# Tuning a nanobody against a Flavobacterium single-stranded DNA-binding protein

Target sequence: MEIIGRLTADSTVKTIGENRQVLNFSIAMNDSYKPKDGEKKEVTTYVDCSFWRDAKRAQWLKKGAMVQLTGRIGLNAYIDREGNAVARLTFHVNEINILVFAKKEGQPIAVREGMNFVPDVSELPTEDLPF

Starting nanobody: DVQLQESGGGSVQAGGSLTLSCTASGLVSFDDVMGWYRQAPGKERELIATIITDDDIDYKDSVQGRFIITRDNTGDNTKSTVTLQMNRLKPEDTAVYYCNTEPIFSDHQTWGQGTRVTVSS

Computed backbone of the complex, before any changes:
Amino acid sequence: MEIIGRLTADSTVKTIGENRQVLNFSIAMNDSYKPKDGEKKEVTTYVDCSFWRDAKRAQWLKKGAMVQLTGRIGLNAYIDREGNAVARLTFHVNEINILVFAKKEGQPIAVREGMNFVPDVSELPTEDLPF
Amino acid sequence: DVQLQESGGGSVQAGGSLTLSCTASGLVSFDDVMGWYRQAPGKERELIATIITDDDIDYKDSVQGRFIITRDNTGDNTKSTVTLQMNRLKPEDTAVYYCNTEPIFSDHQTWGQGTRVTVSS
Repeated sequence: MEIIGRLTADSTVKTIGENRQVLNFSIAMNDSYKPKDGEKKEVTTYVDCSFWRDAKRAQWLKKGAMVQLTGRIGLNAYIDREGNAVARLTFHVNEINILVFAKKEGQPIAVREGMNFVPDVSELPTEDLPF
Repeated sequence: DVQLQESGGGSVQAGGSLTLSCTASGLVSFDDVMGWYRQAPGKERELIATIITDDDIDYKDSVQGRFIITRDNTGDNTKSTVTLQMNRLKPEDTAVYYCNTEPIFSDHQTWGQGTRVTVSS
């Protein structure tokens, strides 16, 4: 089965047990339709993806990247803290094809807040920030 | 919430066999990793086996070839049973054995209370 979508955030790597690594990311699959006498509507489906074969791929799987995935679809079901049944689409990824790479300026929003960034890339010769 | 209950521990002589069972109550995803850990007296808890599916199993070298992990999701995801068949037991296998679940998409692990295994020489 093949699906295509755009990463909603940077991928993450989780270590399970001692040394098993899984690469986790979510994609958005956009669809649109037009009701007979109405405006165009957009529908977005989210899928939580896991990839066991090569966690080093995380360096290329950043927010906004467009990917084609081959694998197996599934369902994760759980009870949330409020007692509600929740279900999410899952995808066990066998193959990843990056159709469009993420742009550098697409940094995660949470990274900038209150954190000192790594100042390494010396900015322009004039670091003229007033503060 | 998932709750785990181990059973099947006990005492056995070296060279013997025991079968441990872990029953999960609550919803466990087919993609969640289930496993067995053990903790010998005075030692750190160590991972000995993990299972996702029958085709995705990992063993620690010290138990490879002697221990067999299986997972049965009989009926649906609301009842999962993980079994550890322990063969050719050695005194070094004496420990408290813990069942564990580790979801892929969260950091919240769930642990059982443990079952004691004693192997006498």

The site on this single-stranded DNA-binding protein consists mostly of strands. It takes in target residues from Lys14 to Asn24, from Asp48 to Trp52, and from Arg72 to Ile79, along with Thr90 and His92. Numbering runs sequentially along each chain and follows no antibody scheme.

Every structure and outcome here is computed, and none has been checked by experiment. Each trial makes a substitution in the best nanobody so far, called the reference, and is compared with it.

## Trial 1: F105Q

Problem: What happens when aromatic Phe105 in CDR3 becomes a polar glutamine?

Solution: F105Q is disfavored by the calculation, so the starting design remains the reference. Neither version can be placed reliably on the target, which leaves no contacts to explain the difference.

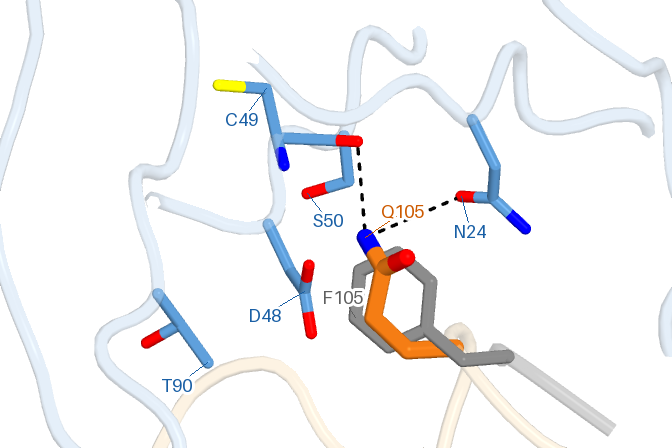
F105Q with target Asn24, Asp48, Cys49, Ser50 and Thr90, showing the old side chain in gray, the new one in orange and target residues in blue. The close-ups each come from a single predicted structure, whose polar contacts are dashed; the description keeps to bonds found in a majority of the models.

## Trial 2: D54L

Problem: How does the design fare with leucine in place of Asp54 in CDR2?

Solution: Predicted affinity rises, and D54L enters the reference. The nanobody now has a credible placement, yet Leu54 makes no consistent contact with the target. Any benefit of removing this negative charge may be indirect.

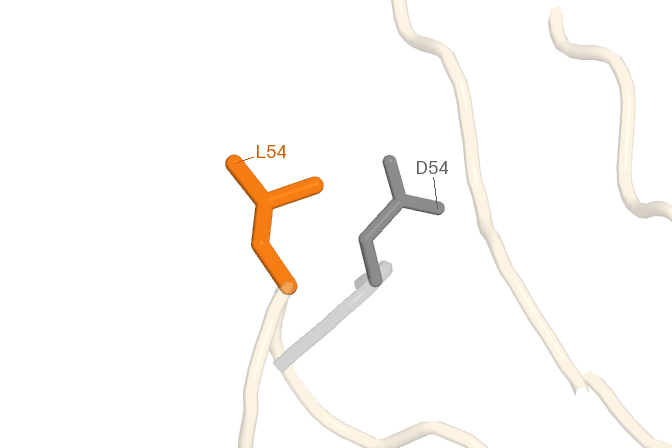
D54L, with no target residue near enough to draw.

## Trial 3: V33E

Problem: What follows if Val33 in CDR1 becomes glutamate?

Solution: V33E is a far poorer predicted binder and is dropped. Val33 rests against target Ile16 and Trp52, whereas the Glu33 variant has no reliable placement. Burying a charge against these hydrophobic side chains is probably costly.

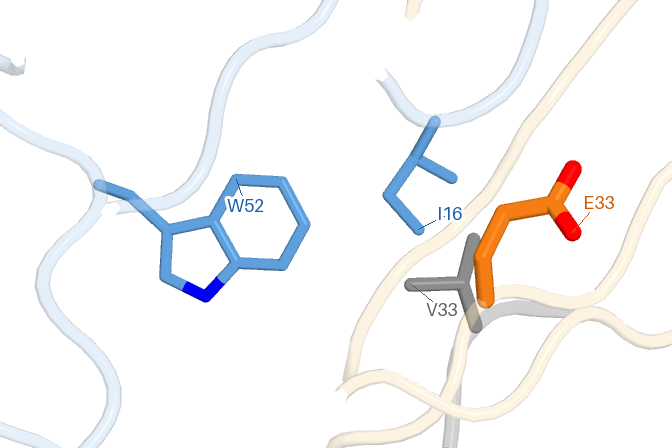
V33E with target Ile16 and Trp52.

## Trial 4: S106T

Problem: Does adding a methyl group to Ser106 in CDR3 matter?

Solution: Predicted affinity is about the same, and serine stays. Both residues hydrogen-bond to target Lys14 through the backbone, which plausibly makes the side chain less important. Elsewhere, binder Ile104 gains contact with target Ile16, while binder Ile52 loses target Arg20.

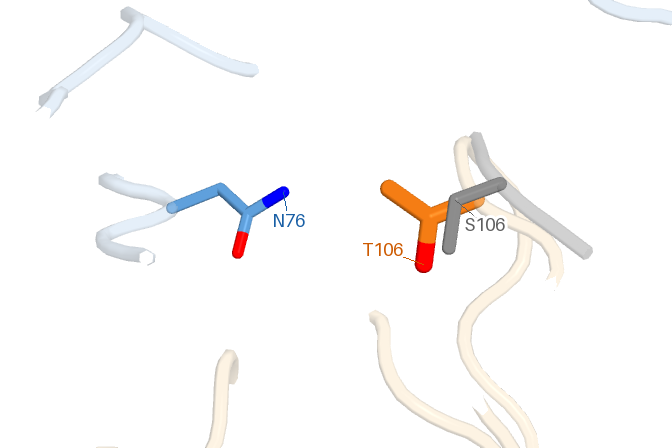
S106T with target Asn76.

## Trial 5: T53N

Problem: How does asparagine compare with Thr53 in CDR2?

Solution: The calculation disfavors T53N, so it is set aside. Thr53 grazes target Arg72 and His92, but Asn53 grazes only Arg72, and binder Ile52 loses target Arg20. The more polar amide may suit this spot less well, though such faint contacts are thin evidence.

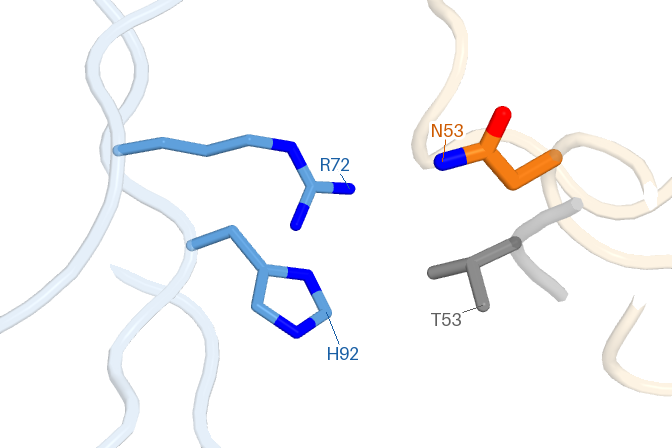
T53N with target Arg72 and His92.

## Trial 6: P103A

Problem: What is the effect of exchanging Pro103 in CDR3 for alanine?

Solution: P103A is a far better predicted binder and joins D54L in the reference. The backbone hydrogen bond to target Lys14 is present before and after, so contacts do not explain the gain. Removing the proline ring may let CDR3 settle more comfortably along the target strand.

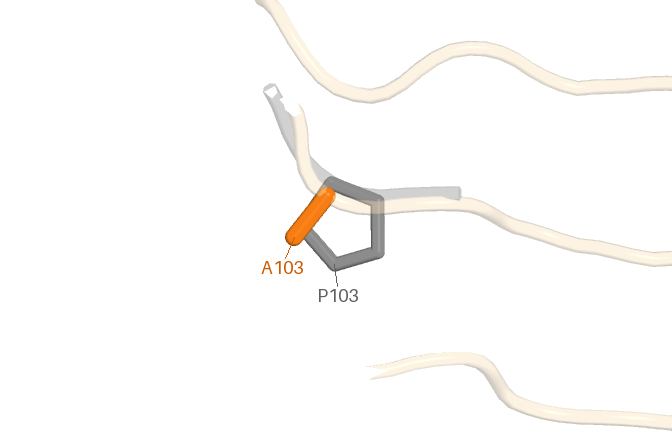
P103A, with no target residue near enough to draw.

## Trial 7: F105L

Problem: What happens when Phe105 becomes leucine, which is hydrophobic but has no ring?

Solution: Predicted affinity falls sharply, and phenylalanine stays. Phe105 lies across target Asn24, Asp48, Cys49, Ser50 and Thr90, while leucine reaches only Asn24. New contacts from binder Leu27 to target Tyr78 and Ile79 do not compensate. This patch seems to need a broad, flat side chain.

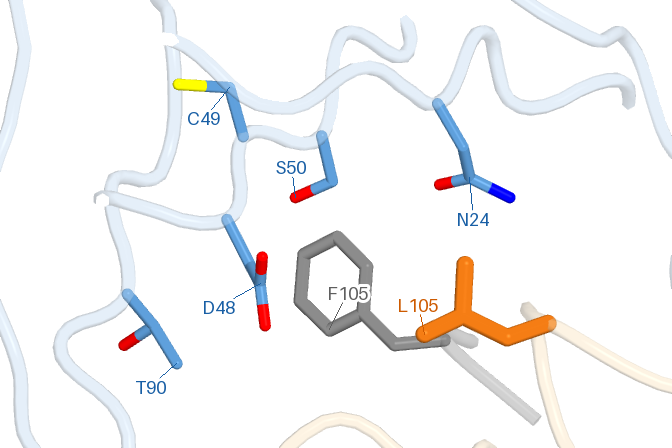
F105L with target Asn24, Asp48, Cys49, Ser50 and Thr90.

## Trial 8: F105H

Problem: How does histidine, a smaller aromatic residue, fare at position 105?

Solution: F105H is a poorer predicted binder and is not kept. His105 holds target Asn24 and Asp48 but loses Cys49, Ser50 and Thr90. Its small, polar ring apparently cannot cover the surface as phenylalanine does.

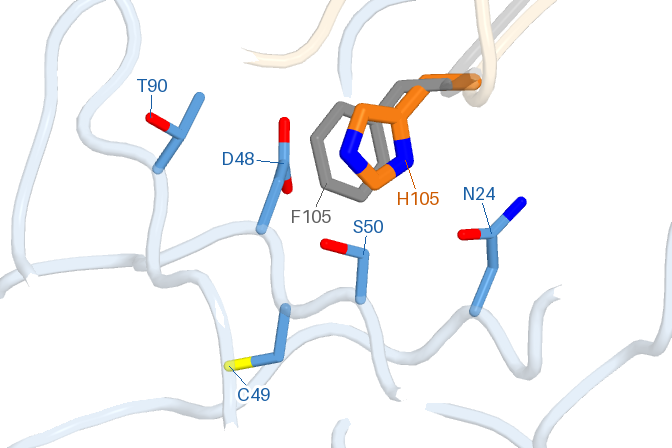
F105H with target Asn24, Asp48, Cys49, Ser50 and Thr90.

## Trial 9: I104V

Problem: What does shortening Ile104 in CDR3 to valine do?

Solution: I104V is favored by the calculation and is carried forward. Isoleucine leans on target Ile16 and Trp52, while valine sits against Val22, and the backbone hydrogen bond to Asn24 survives. Binder Asp31 also gains contact with target Thr90. The smaller side chain may allow a snugger fit.

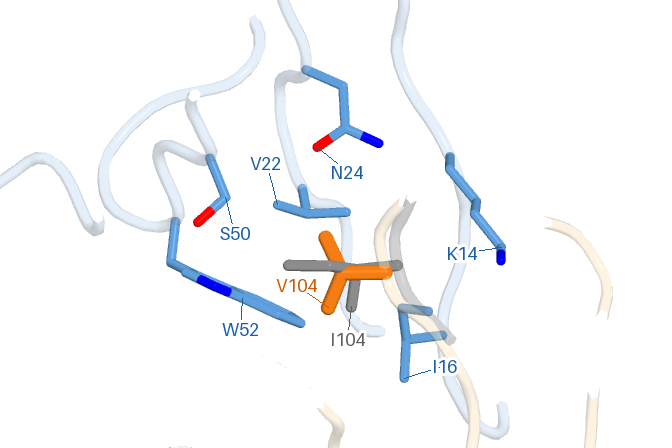
I104V with target Lys14, Ile16, Val22, Asn24, Ser50 and Trp52.

## Trial 10: T53P

Problem: What if Thr53 becomes a rigid proline?

Solution: The calculation shows no clear preference, so threonine remains. Thr53 only brushes target His92, whereas Pro53 presses against His92 and Trp52. Binder Leu54 gains target His92 and binder Val104 gains target Trp52, but binder Asp58 loses packing with target Arg20. These changes may offset one another.

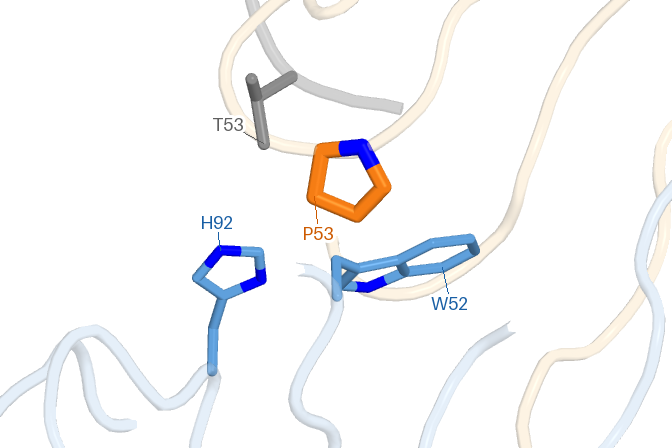
T53P with target Trp52 and His92.

## Trial 11: E102D

Problem: How does the design respond when Glu102 in CDR3 is shortened to aspartate?

Solution: Predicted affinity falls, and glutamate is retained. Asp102 keeps contact with target Ile16 and forms a salt bridge with Lys14, but gives up the hydrogen bond to the Gly17 backbone. Binder Ile52 also loses target Arg20. Glutamate's reach seems worth more than the new charge pair.

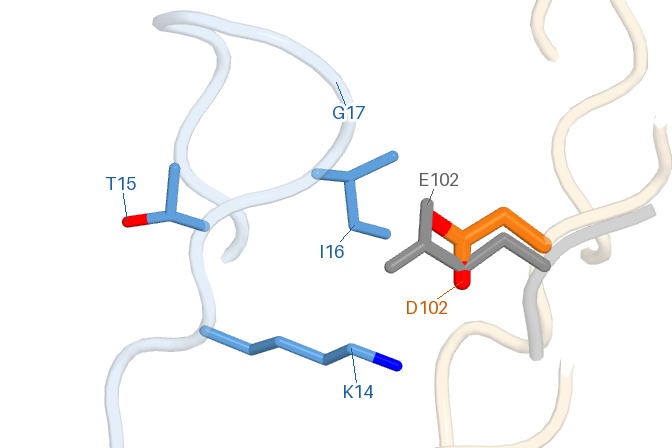
E102D with target Lys14, Thr15, Ile16 and Gly17.

## Trial 12: L27D

Problem: What comes of replacing Leu27 in CDR1 with aspartate?

Solution: L27D is an equally good predicted binder, roughly speaking, and the reference stands. Contact shifts from target Ala77 to Tyr78. Tolerance of such different chemistry suggests a position at the exposed rim of the interface.

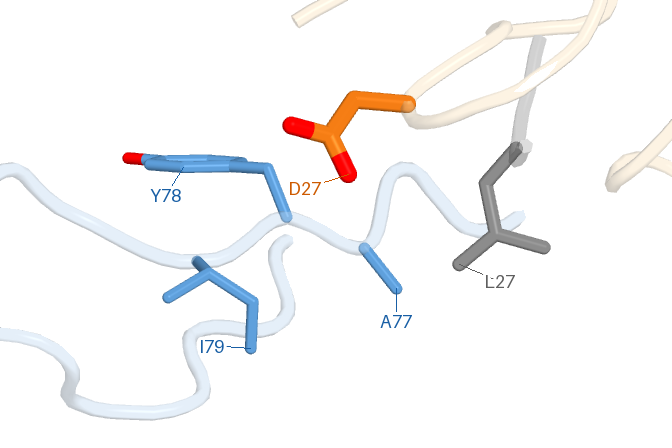
L27D with target Ala77, Tyr78 and Ile79.

## Trial 13: D56Q

Problem: How does neutral glutamine compare with Asp56 in CDR2?

Solution: D56Q is disfavored by the calculation and discarded. Asp56 forms a salt bridge with target Arg20, while glutamine merely skims Arg20, Trp52 and His92. Binder Asp58 also loses packing with Arg20, although binder Val104 gains target Trp52. The missing negative charge is the likely cause.

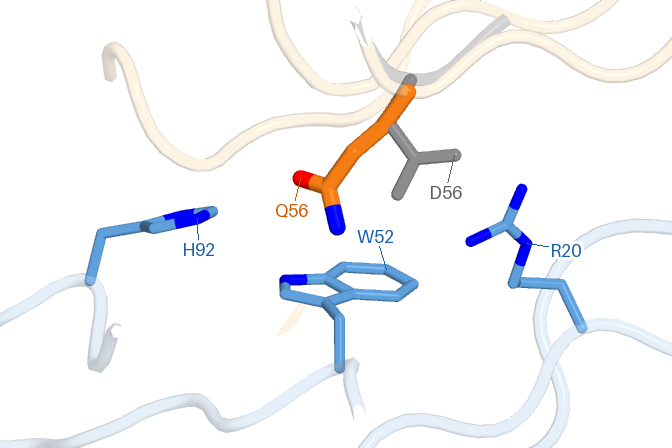
D56Q with target Arg20, Trp52 and His92.

## Trial 14: F30R

Problem: What happens if Phe30 in CDR1 becomes arginine?

Solution: Predicted affinity holds roughly steady, and F30R is not adopted. Phe30 has only a glancing contact with target Arg72, and Arg30 has no lasting partner. This side chain appears to contribute little.

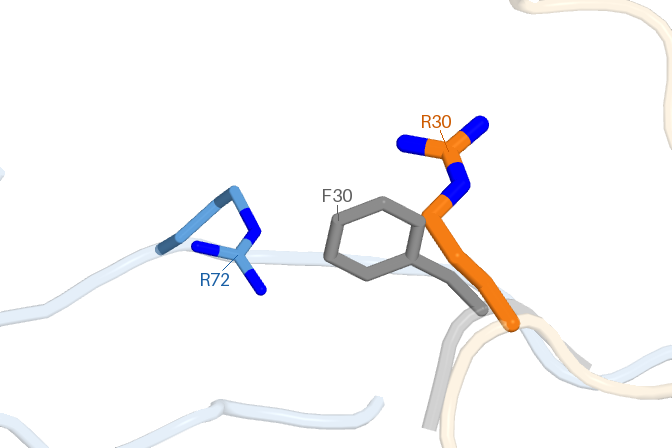
F30R with target Arg72.

## Trial 15: F105L

Problem: How does leucine fare at position 105 now that Val104 is its neighbor?

Solution: The calculation again strongly disfavors F105L, and Phe105 stays. Leucine contacts target Asn24 and Asp48 but misses Cys49, Ser50 and Thr90. Binder Asp31 loses packing with target Thr90, and binder Ile52 with target Arg20. The preference for the phenyl ring thus holds in both backgrounds.

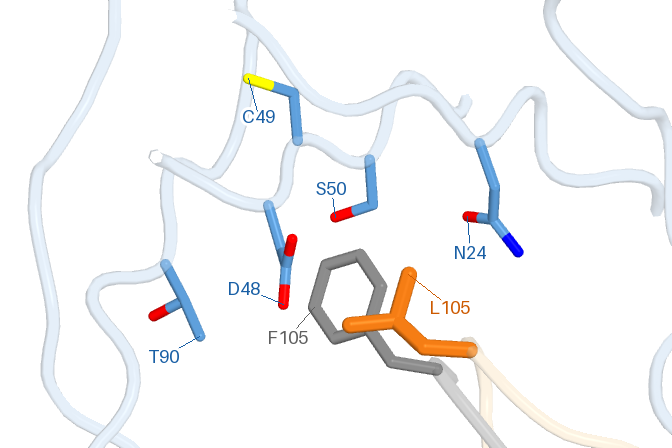
F105L with target Asn24, Asp48, Cys49, Ser50 and Thr90.

## Trial 16: D56G

Problem: What results from trimming Asp56 to glycine?

Solution: D56G is a poorer predicted binder, so aspartate stays. Gly56 has no stable target contact. Binder Asp55 takes over the salt bridge to target Arg20, and binder Leu54 reaches target Arg72 and His92. However, binder Ser29, Asp31 and Ile52 lose packing with target Asn76, Thr90 and Arg20, respectively. Together with D56Q, this suggests that the charge serves best at position 56.

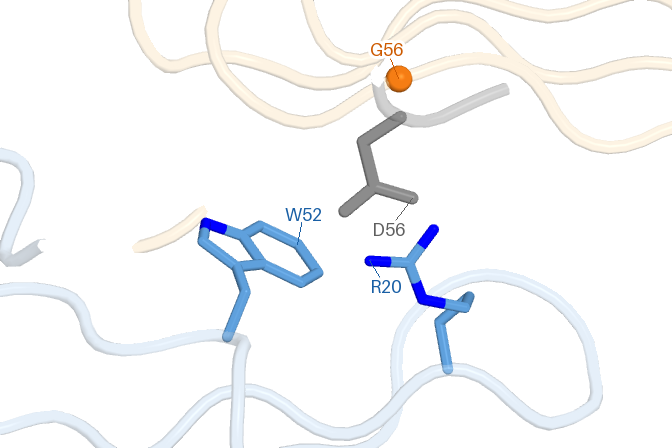
D56G with target Arg20 and Trp52.

## Trial 17: T53L

Problem: How does a bulkier leucine do in place of Thr53?

Solution: Predicted affinity is little changed, and the reference stands. Leu53 makes firmer contact with target His92, while binder Ile52 loses target Arg20. Threonine, proline and leucine all reach His92 and fare alike, hinting that some nonpolar surface is enough here.

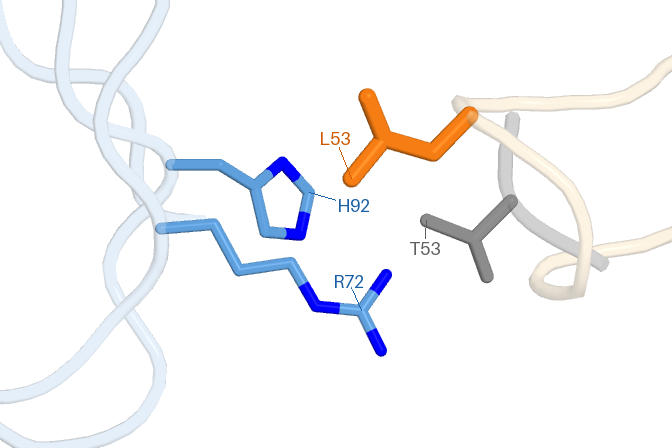
T53L with target Arg72 and His92.

## The resulting design

The best design overall is D54L+P103A+I104V. It is a far better predicted binder than the start, although its modelled interface is only moderately confident.

Final sequence: DVQLQESGGGSVQAGGSLTLSCTASGLVSFDDVMGWYRQAPGKERELIATIITLDDIDYKDSVQGRFIITRDNTGDNTKSTVTLQMNRLKPEDTAVYYCNTEAVFSDHQTWGQGTRVTVSS

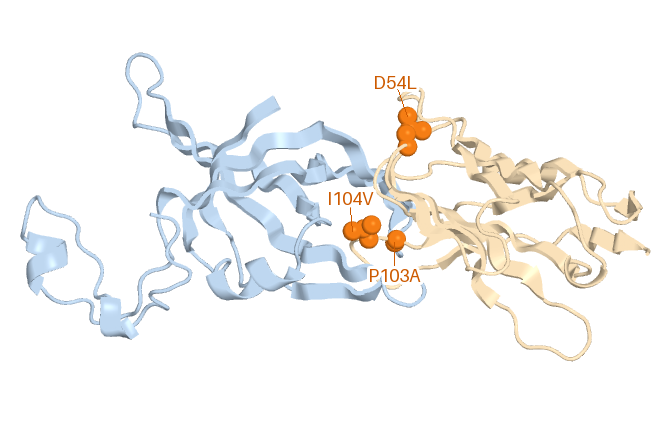
The final complex, with the target in pale blue, the binder in pale orange and the side chains that differ from the start as orange spheres.

## What this target wants

The predictions favor a CDR3 whose backbone hydrogen-bonds to target Lys14 and Asn24. Within that loop, they prefer a glutamate at 102 that reaches the target Gly17 backbone, alanine over proline at 103, and a compact valine at 104 against target Val22. Position 105 calls for phenylalanine, spread over target Asn24, Asp48, Cys49, Ser50 and Thr90.

Outside CDR3, they favor hydrophobic Val33 against target Ile16 and Trp52, acidic Asp56 opposite target Arg20, and leucine over aspartate at 54. The model also has salt bridges from binder Asp58 to target Arg20 and from framework Lys60 to target Glu18, though neither binder position was varied. Binder positions 27, 30 and 106 tolerate the substitutions tried.

The predictions argue against an acid at 33, asparagine at 53, loss of the charge at 56, a shorter side chain at 102, and smaller or more polar replacements for Phe105.